# Minibinder variants against an Asp23/Gls24 family envelope stress response protein

The binding site on this bacterial Asp23/Gls24 family envelope stress response protein posed a mixed chemical problem. It offered a strand with backbone groups available for hydrogen bonding, next to helices and loops in which nonpolar side chains lay among acids and arginines. A partner, here a minibinder of 69 residues, had to cover that surface while making up for the water it displaced from polar groups.

Target sequence: MNDTIAGNLHVANDVLADMVGNAALECYGVVGMAAPNAADGIAKILPASRLRRGVVVTTTEVGVHVELYVVIEYGTNINTVSQNLVDQVTFALSEYARVPLDGVEVHVQGVKVRK

Starting binder sequence: EVTREIVDGKFIVNITVDSDLETNRLLKNIEVLIEEAAELVRGKNVSRLDFFIFNKKTGKIDYFYFELQ

A model of the two together, with the target as the first chain:
Amino acid sequence: MNDTIAGNLHVANDVLADMVGNAALECYGVVGMAAPNAADGIAKILPASRLRRGVVVTTTEVGVHVELYVVIEYGTNINTVSQNLVDQVTFALSEYARVPLDGVEVHVQGVKVRK
Amino acid sequence: EVTREIVDGKFIVNITVDSDLETNRLLKNIEVLIEEAAELVRGKNVSRLDFFIFNKKTGKIDYFYFELQ
Repeated sequence: MNDTIAGNLHVANDVLADMVGNAALECYGVVGMAAPNAADGIAKILPASRLRRGVVVTTTEVGVHVELYVVIEYGTNINTVSQNLVDQVTFALSEYARVPLDGVEVHVQGVKVRK
Repeated sequence: EVTREIVDGKFIVNITVDSDLETNRLLKNIEVLIEEAAELVRGKNVSRLDFFIFNKKTGKIDYFYFELQ
């Protein structure tokens, strides 16, 4: 059931960023991804083709370090959404990419009412 | 559209898609892609599986490889 083929999987950082971005969009309270430098007060939600721009993946000696930049839904608890994001990203990286995780940082770039 | 070839002990799989949705579906099923490729090269002298997902609409390439045990 959770059997995996023996061997070593290597996934490019851009691919990891896509995986993380898609996993983040599945989390309750997340409206979309946003670029890291949208700190001038208005965060623009990235289109699906550019989700990786809202994720920064850095290779460390332990594994990978992931920074997420998100827009969350108005009225949700930021701490709860952030913890769920960390859990979901950790699961996706371990399950889909077999990548050891050094850490996950969540940056809330904005708040928006989801239609 | 899939092309497959064996070069110098590597099984190279090129998958062409025309949308980010198709790319993401493939990336959520990396283990399935690996299992299918490993079966195709069973009994052959192949030590590595290389996967290239090319989005012909955007030109984006998503690359991963798997070293067989």

All structures and outcomes described here were computed, and none was confirmed by experiment. Each trial changed the binder and was compared with the baseline, the best design up to that point.

## The first helix and fourth strand of the binder

Trial 1 changed Lys28 to Val in the binder's first helix and Phe66 to Ala in its fourth strand. Lys28 had formed a salt bridge with target Glu26, and Phe66 had lain across the target from Ile5 to Leu9. The pair was predicted to destabilize the complex severely, and the baseline stayed. The variant could not be placed reliably on the target. Losing either a charge pair or a broad aromatic surface could have been responsible.

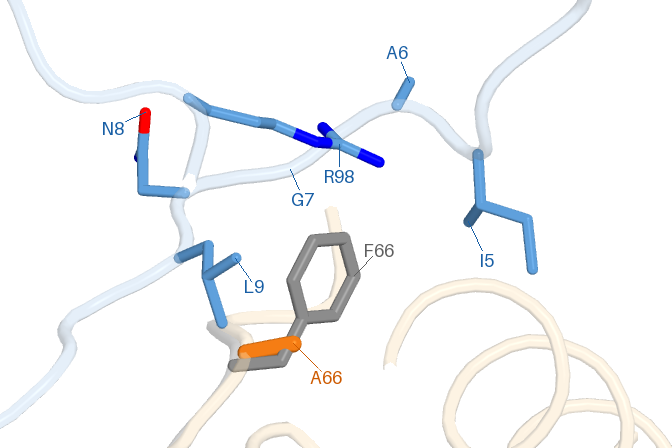
Phe66 to Ala, overlaid on the baseline pose, with the old side chain in gray, the new one in orange, and target Ile5 through Leu9 and Arg98 in blue. Dashes in these pictures mark polar contacts in a single prediction; a bond that most other predictions lack is treated as absent in the text.

Trial 2 changed Ile34 to Phe in the helix and Glu67 to Gln in the strand. Ile34 had only grazed target Ile5 and Leu9. Glu67 had paired its backbone with target Asn8, and had both touched and hydrogen bonded to target His10. The resulting binder was expected to grip far less firmly than the baseline. No dependable pose emerged to explain why. The ring may have been too bulky, or the histidine may have preferred a carboxylate to an amide.

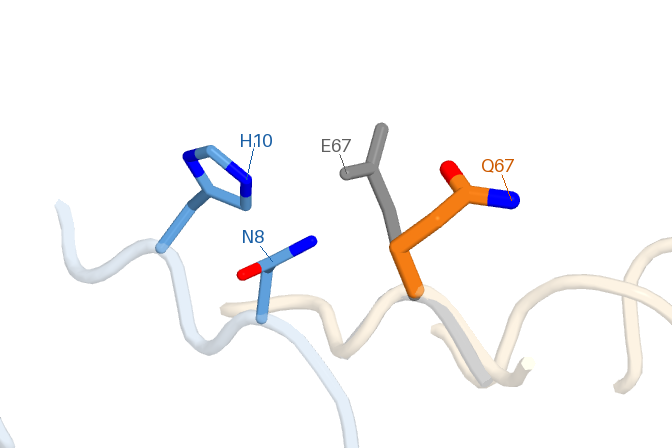
Glu67 to Gln, overlaid on the baseline pose beside target Asn8 and His10.

Trial 3 changed Leu27 to Val and Glu35 to Leu, both in the helix. Leu27 had rested against target Val15 and Met19, and Glu35 against target Ile5. This amounted to a large downgrade in predicted binding. The bound arrangement was uncertain, so contacts gave no explanation. Valine's branching near the backbone suits a helix poorly, but the loss of the acid could also have mattered.

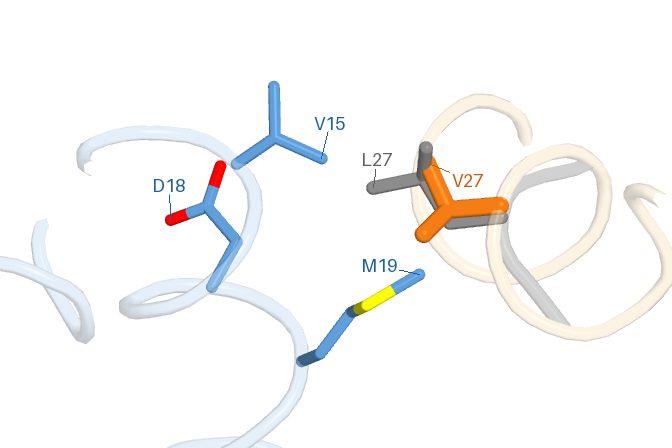
Leu27 to Val, overlaid on the baseline pose near target Val15, Asp18 and Met19.

Trial 4 changed Leu27 to Met, again at the contact with target Val15 and Met19, and Asp62 to Glu in the strand. Asp62 had touched target Val15 and formed a salt bridge with target Arg52, close to the like charge of target Asp18. The changes made the design bind much worse in the prediction, with no clear placement. Both kept the general chemistry while adding length and flexibility, which suggested that shape mattered at one or both positions.

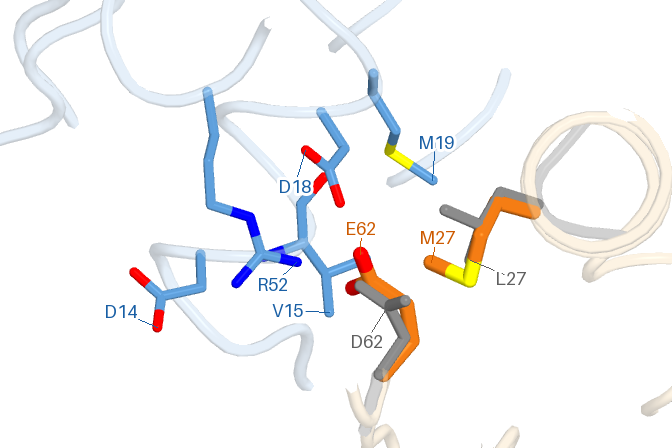
Asp62 to Glu and Leu27 to Met, overlaid on the baseline pose with target Asp14, Val15, Asp18, Met19 and Arg52.

Trial 5 changed Ile34 to Tyr and Ala38 to Lys in the helix. Both old residues had brushed target Ile5, and Ile34 had also just reached target Leu9. The computed outcome was a far less stable complex, without a trustworthy pose. Light contact need not mean spare room, and the larger, more polar side chains may have fitted poorly beside these nonpolar residues.

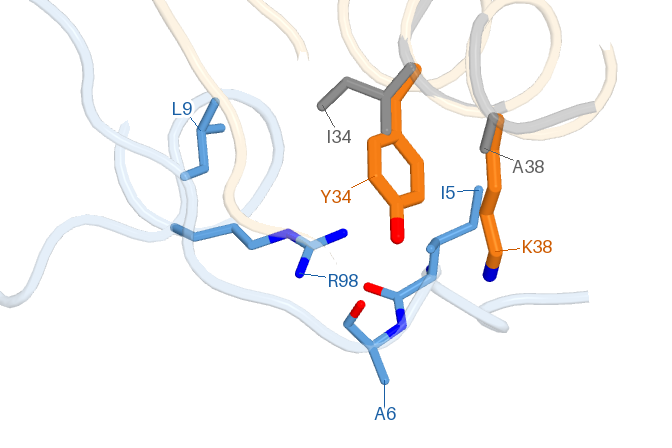
Ile34 to Tyr and Ala38 to Lys, overlaid on the baseline pose near target Ile5, Ala6, Leu9 and Arg98.

## The helix face opposite target Glu26, Tyr96 and Arg98

Trial 6 changed Glu31 to Phe alone. This helix residue had touched target Thr4 and formed a salt bridge with target Arg98. The change yielded a binder predicted to grip more firmly, and it became the baseline. Phe31 settled against target Leu9, Ala97 and Arg98, while binder Asp20 lost its hydrogen bond to the backbone of target Ser49. Burying a broad ring probably repaid more than the salt bridge had, since an exposed charge pair competes with water and arginine also offers surface for packing.

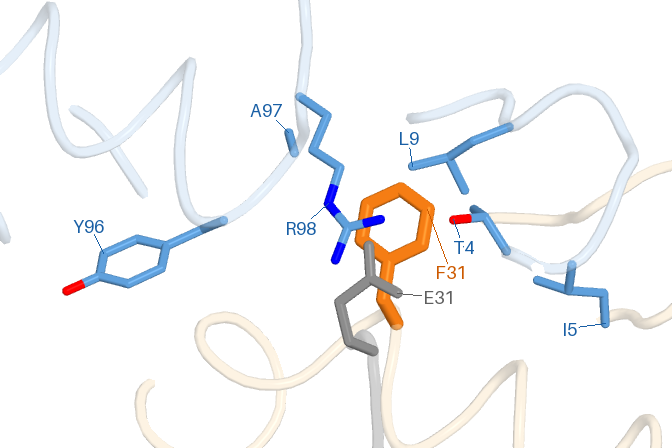
Glu31 to Phe among target Thr4, Ile5, Leu9, Tyr96, Ala97 and Arg98.

Trial 7 changed Lys28 to Trp. In the new baseline, the lysine had paired with target Glu26 and leaned on target Tyr96. The substitution was a major downgrade to modelled binding and left no credible pose. Lysine probably suited this spot by combining a slender nonpolar stem with a positive tip, whereas tryptophan was bulky and uncharged.

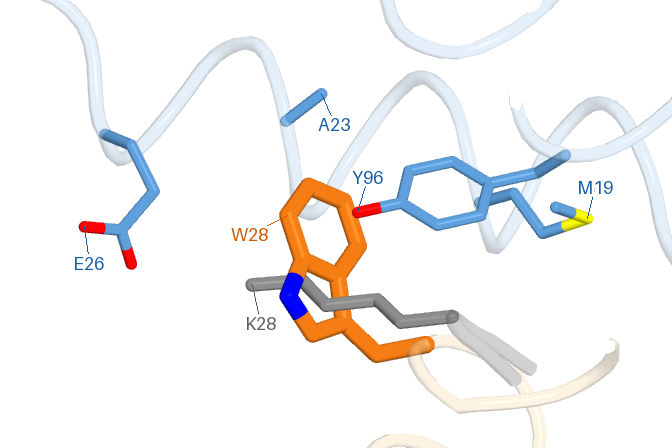
Lys28 to Trp near target Met19, Ala23, Glu26 and Tyr96.

Trial 8 changed Lys28 to Phe, at the same contacts with target Glu26 and Tyr96, and Phe64 to Thr in the strand, where the ring had covered target Val11. The design was predicted to bind far worse, and its position on the target was unresolved. This agreed with a preference for lysine over an aromatic ring at binder position 28, although lost packing at position 64 could have contributed.

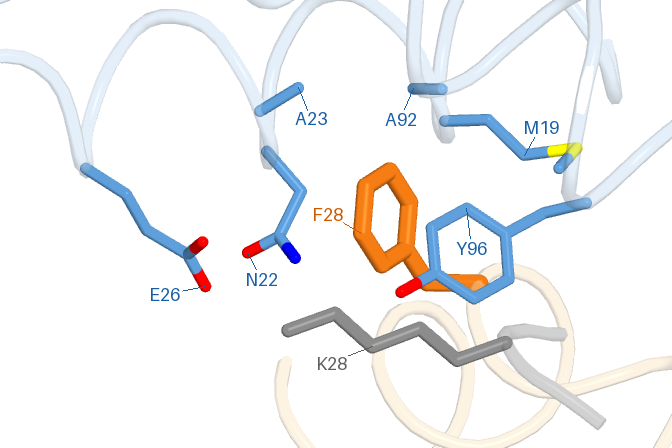
Lys28 to Phe with target Met19, Asn22, Ala23, Glu26, Ala92 and Tyr96.

Trial 9 changed Phe31 to Ser and, at the binder's tail, Gln69 to His. Phe31 had contacted target Leu9, Ala97 and Arg98. Gln69 had lain against target Ala6 and Gly7, with a backbone hydrogen bond to Ala6. Together the changes destabilized the predicted complex. His69 kept the tail contacts and added a hydrogen bond to target Asn8, but Ser31 made no lasting contact. The missing ring was the likelier cause, though the trial did not isolate it.

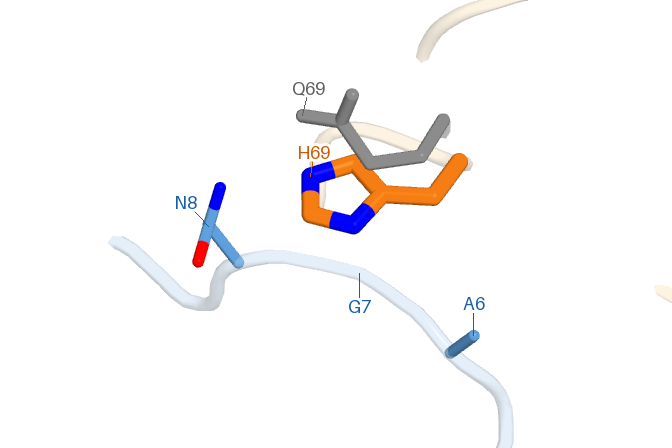
Gln69 to His beside target Ala6, Gly7 and Asn8.

Trial 10 changed Leu27 to Val and Phe31 to Leu. The former had touched target Val15 and Met19, the latter target Leu9, Ala97 and Arg98. The expected grip was less firm than the baseline's. Val27 kept both partners, whereas Leu31 met target Tyr96 and Arg98, and binder Ile34 gained contact with target Leu9. Leucine may have filled the ring's place incompletely, but a cost from valine could not be excluded.

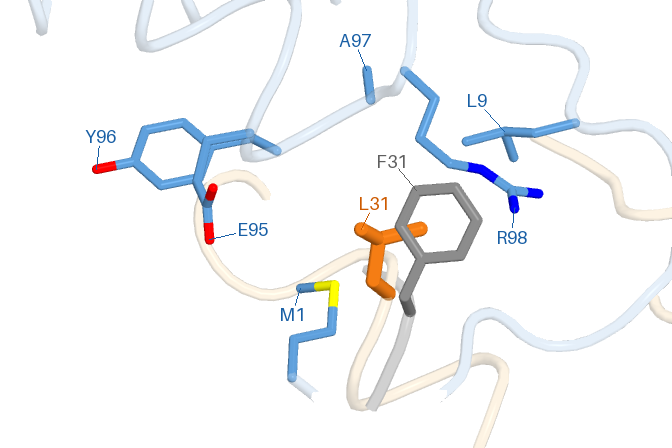
Phe31 to Leu near target Leu9 and Glu95 through Arg98.

## The patches around target Arg52 and Leu9

Trial 11 changed Asn24 to Met in the helix and Lys60 to Leu in the strand. Asn24 had touched and hydrogen bonded to target Asn22. Lys60 had formed a salt bridge with target Asp18 while lying against the like charge of target Arg52. The pair was an upgrade to predicted binding, and both changes joined Phe31 in the baseline. Met24 lay against target Asp18 and Asn22, and Leu60 against target Ser49 and Arg52. The backbone of binder Ile61 gained a hydrogen bond to target Arg52 and binder Ala38 reached target Ile5, while binder Leu27 lost target Met19. Relief of charge repulsion and added packing were both plausible reasons, and neither change was tested alone.

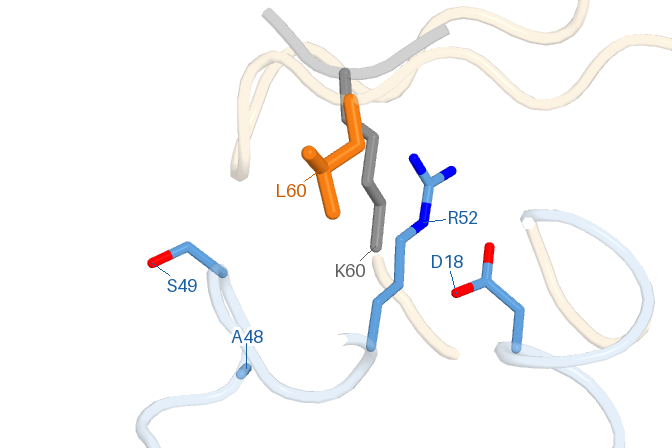
Lys60 to Leu with target Asp18, Ala48, Ser49 and Arg52.

Trial 12 changed Ile30 to Tyr in the helix and Phe66 to His in the strand. Ile30 had sat against target Leu9 and Met19, and Phe66 had covered target Ile5 through Leu9. The variant was computed to bind much worse and had no reliable placement. Both changes put polar groups where nonpolar side chains had packed, which may have made burial costly, and tyrosine also added bulk.

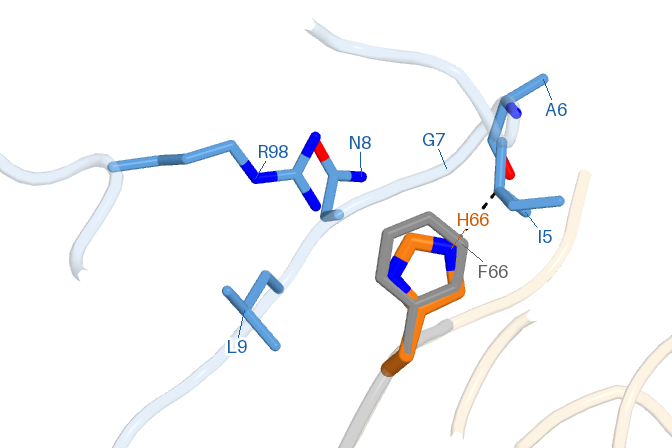
Phe66 to His alongside target Ile5 through Leu9 and Arg98.

Trial 13 changed Thr58 to Ser in a binder loop and Asp62 to Asn. Thr58 had touched target Ser49. Asp62 had paired with target Arg52, resting on target Val15 near target Asp18. The predicted outcome was a less stable complex. Ser58 only skimmed target Ser49 and Arg50, and Asn62 kept target Val15 but held target Arg52 through a hydrogen bond in place of the salt bridge. Binder Leu60 and Ile61 both lost contact with that arginine, although binder Asp20 gained contact with target Ser49 and binder Lys28 hydrogen bonded to target Asn22. The negative charge may have helped position the arginine for its other partners.

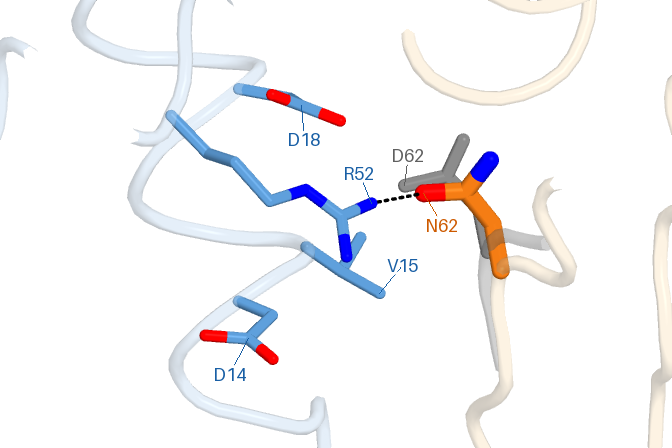
Asp62 to Asn among target Asp14, Val15, Asp18 and Arg52.

Trial 14 changed Phe31 to Pro, replacing the ring that had met target Leu9, Ala97 and Arg98. This gave a binder with a looser modelled grip than the baseline's. Pro31 scarcely reached target Arg98, and binder Ile30 lost contact with target Met19. Proline probably covered too little surface and, lacking a backbone NH, may also have disturbed the helix.

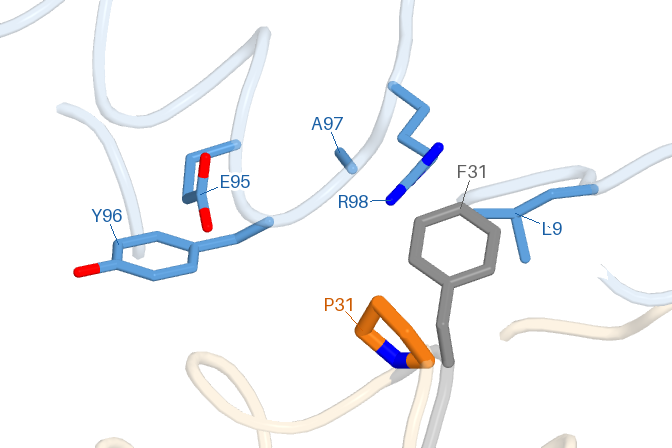
Phe31 to Pro near target Leu9 and Glu95 through Arg98.

Trial 15 changed Thr58 to Ser and, in the strand, Ile61 to Glu. Thr58 had rested on target Ser49, and the backbone of Ile61 had hydrogen bonded to target Arg52. The combination was a predicted upgrade to binding, and both changes entered the baseline. Ser58 made a backbone hydrogen bond with target Arg50, and Glu61 kept the bond to target Arg52. Binder Leu60 gained contact with target Arg50, as did binder Asp20 with target Ser49. An acid near these arginines may have been favorable, although no new salt bridge appeared. Ser58 had also been present in trial 13, so its partner change seemed to matter, and its own effect remained unknown.

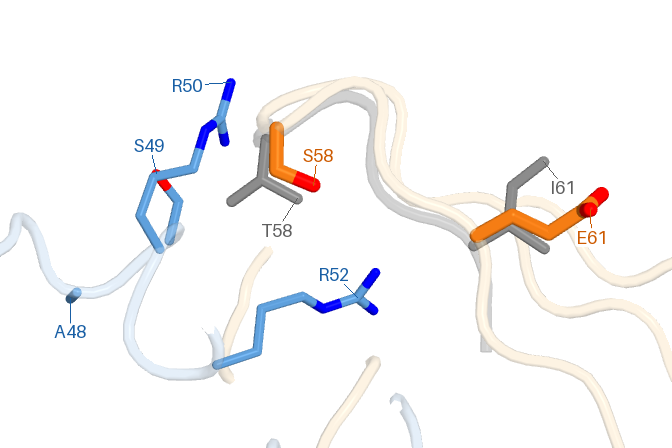
Thr58 to Ser and Ile61 to Glu beside target Ala48, Ser49, Arg50 and Arg52.

Trial 16 changed Phe31 to Arg, at the contact with target Leu9, Ala97 and Arg98. In the prediction, this made the design bind worse, and the baseline stayed. Arg31 sat close to the like charge of target Arg98 and kept none of the ring's packing. Repulsion and the uncovered nonpolar surface probably both contributed.

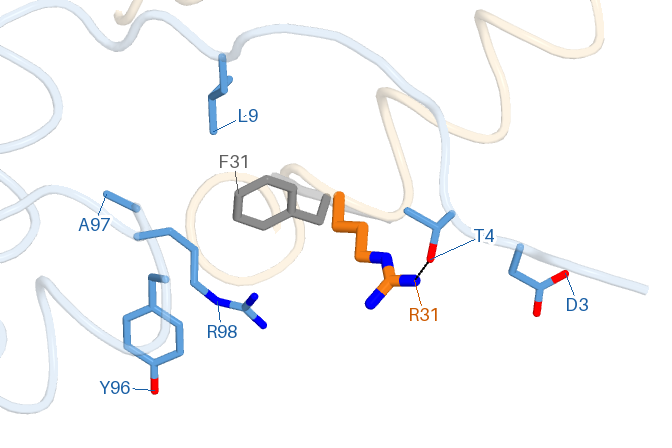
Phe31 to Arg with target Asp3, Thr4, Leu9, Tyr96, Ala97 and Arg98.

## The whole interface

The best design overall came from trial 15 and was predicted to bind far better than the start. It carried Asn24 to Met, Glu31 to Phe, Thr58 to Ser, Lys60 to Leu and Ile61 to Glu.

Final binder sequence: EVTREIVDGKFIVNITVDSDLETMRLLKNIFVLIEEAAELVRGKNVSRLDFFIFNKKSGLEDYFYFELQ

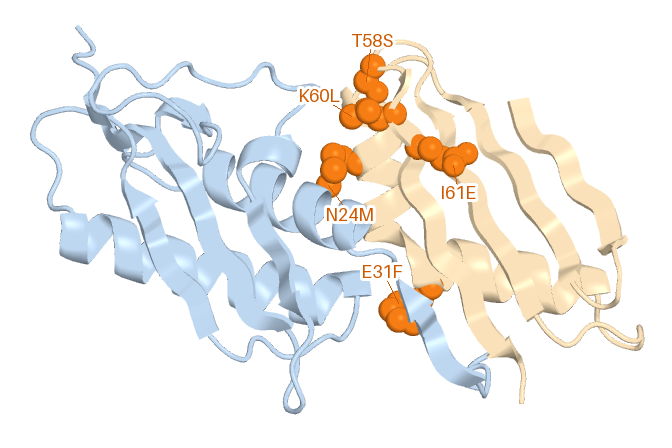
The final complex, with the target in pale blue, the binder in pale orange and the side chains that differ from the start as orange spheres.

The predictions favored a binder that paired a strand with the target and packed a helix alongside it. The backbones of binder Tyr63, Tyr65, Glu67 and Gln69 bonded to target Ala12, His10, Asn8 and Ala6, respectively. Nonpolar binder residues Leu27, Ile30, Phe64 and Phe66 covered the surface formed by target Ile5, Leu9, Val11, Val15 and Met19. The best supported preferences were phenylalanine at binder position 31, against target Leu9, Ala97 and Arg98, and lysine at binder position 28, against target Glu26 and Tyr96. Near target Arg50 and Arg52, the favored binder had Ser58, nonpolar Leu60 and acidic Glu61 and Asp62, with Met24 over target Asp18 and Asn22, though this evidence came from paired changes.

The predictions argued against proline or a charged residue at binder position 31, and against a bulky aromatic ring at position 28. Less certainly, because the changes came in pairs, they also disfavored smaller side chains at binder position 31, larger ones at 34 and 38, small or polar replacements at 30, 64 and 66, and even conservative substitutions for binder Leu27, Asp62 and Glu67.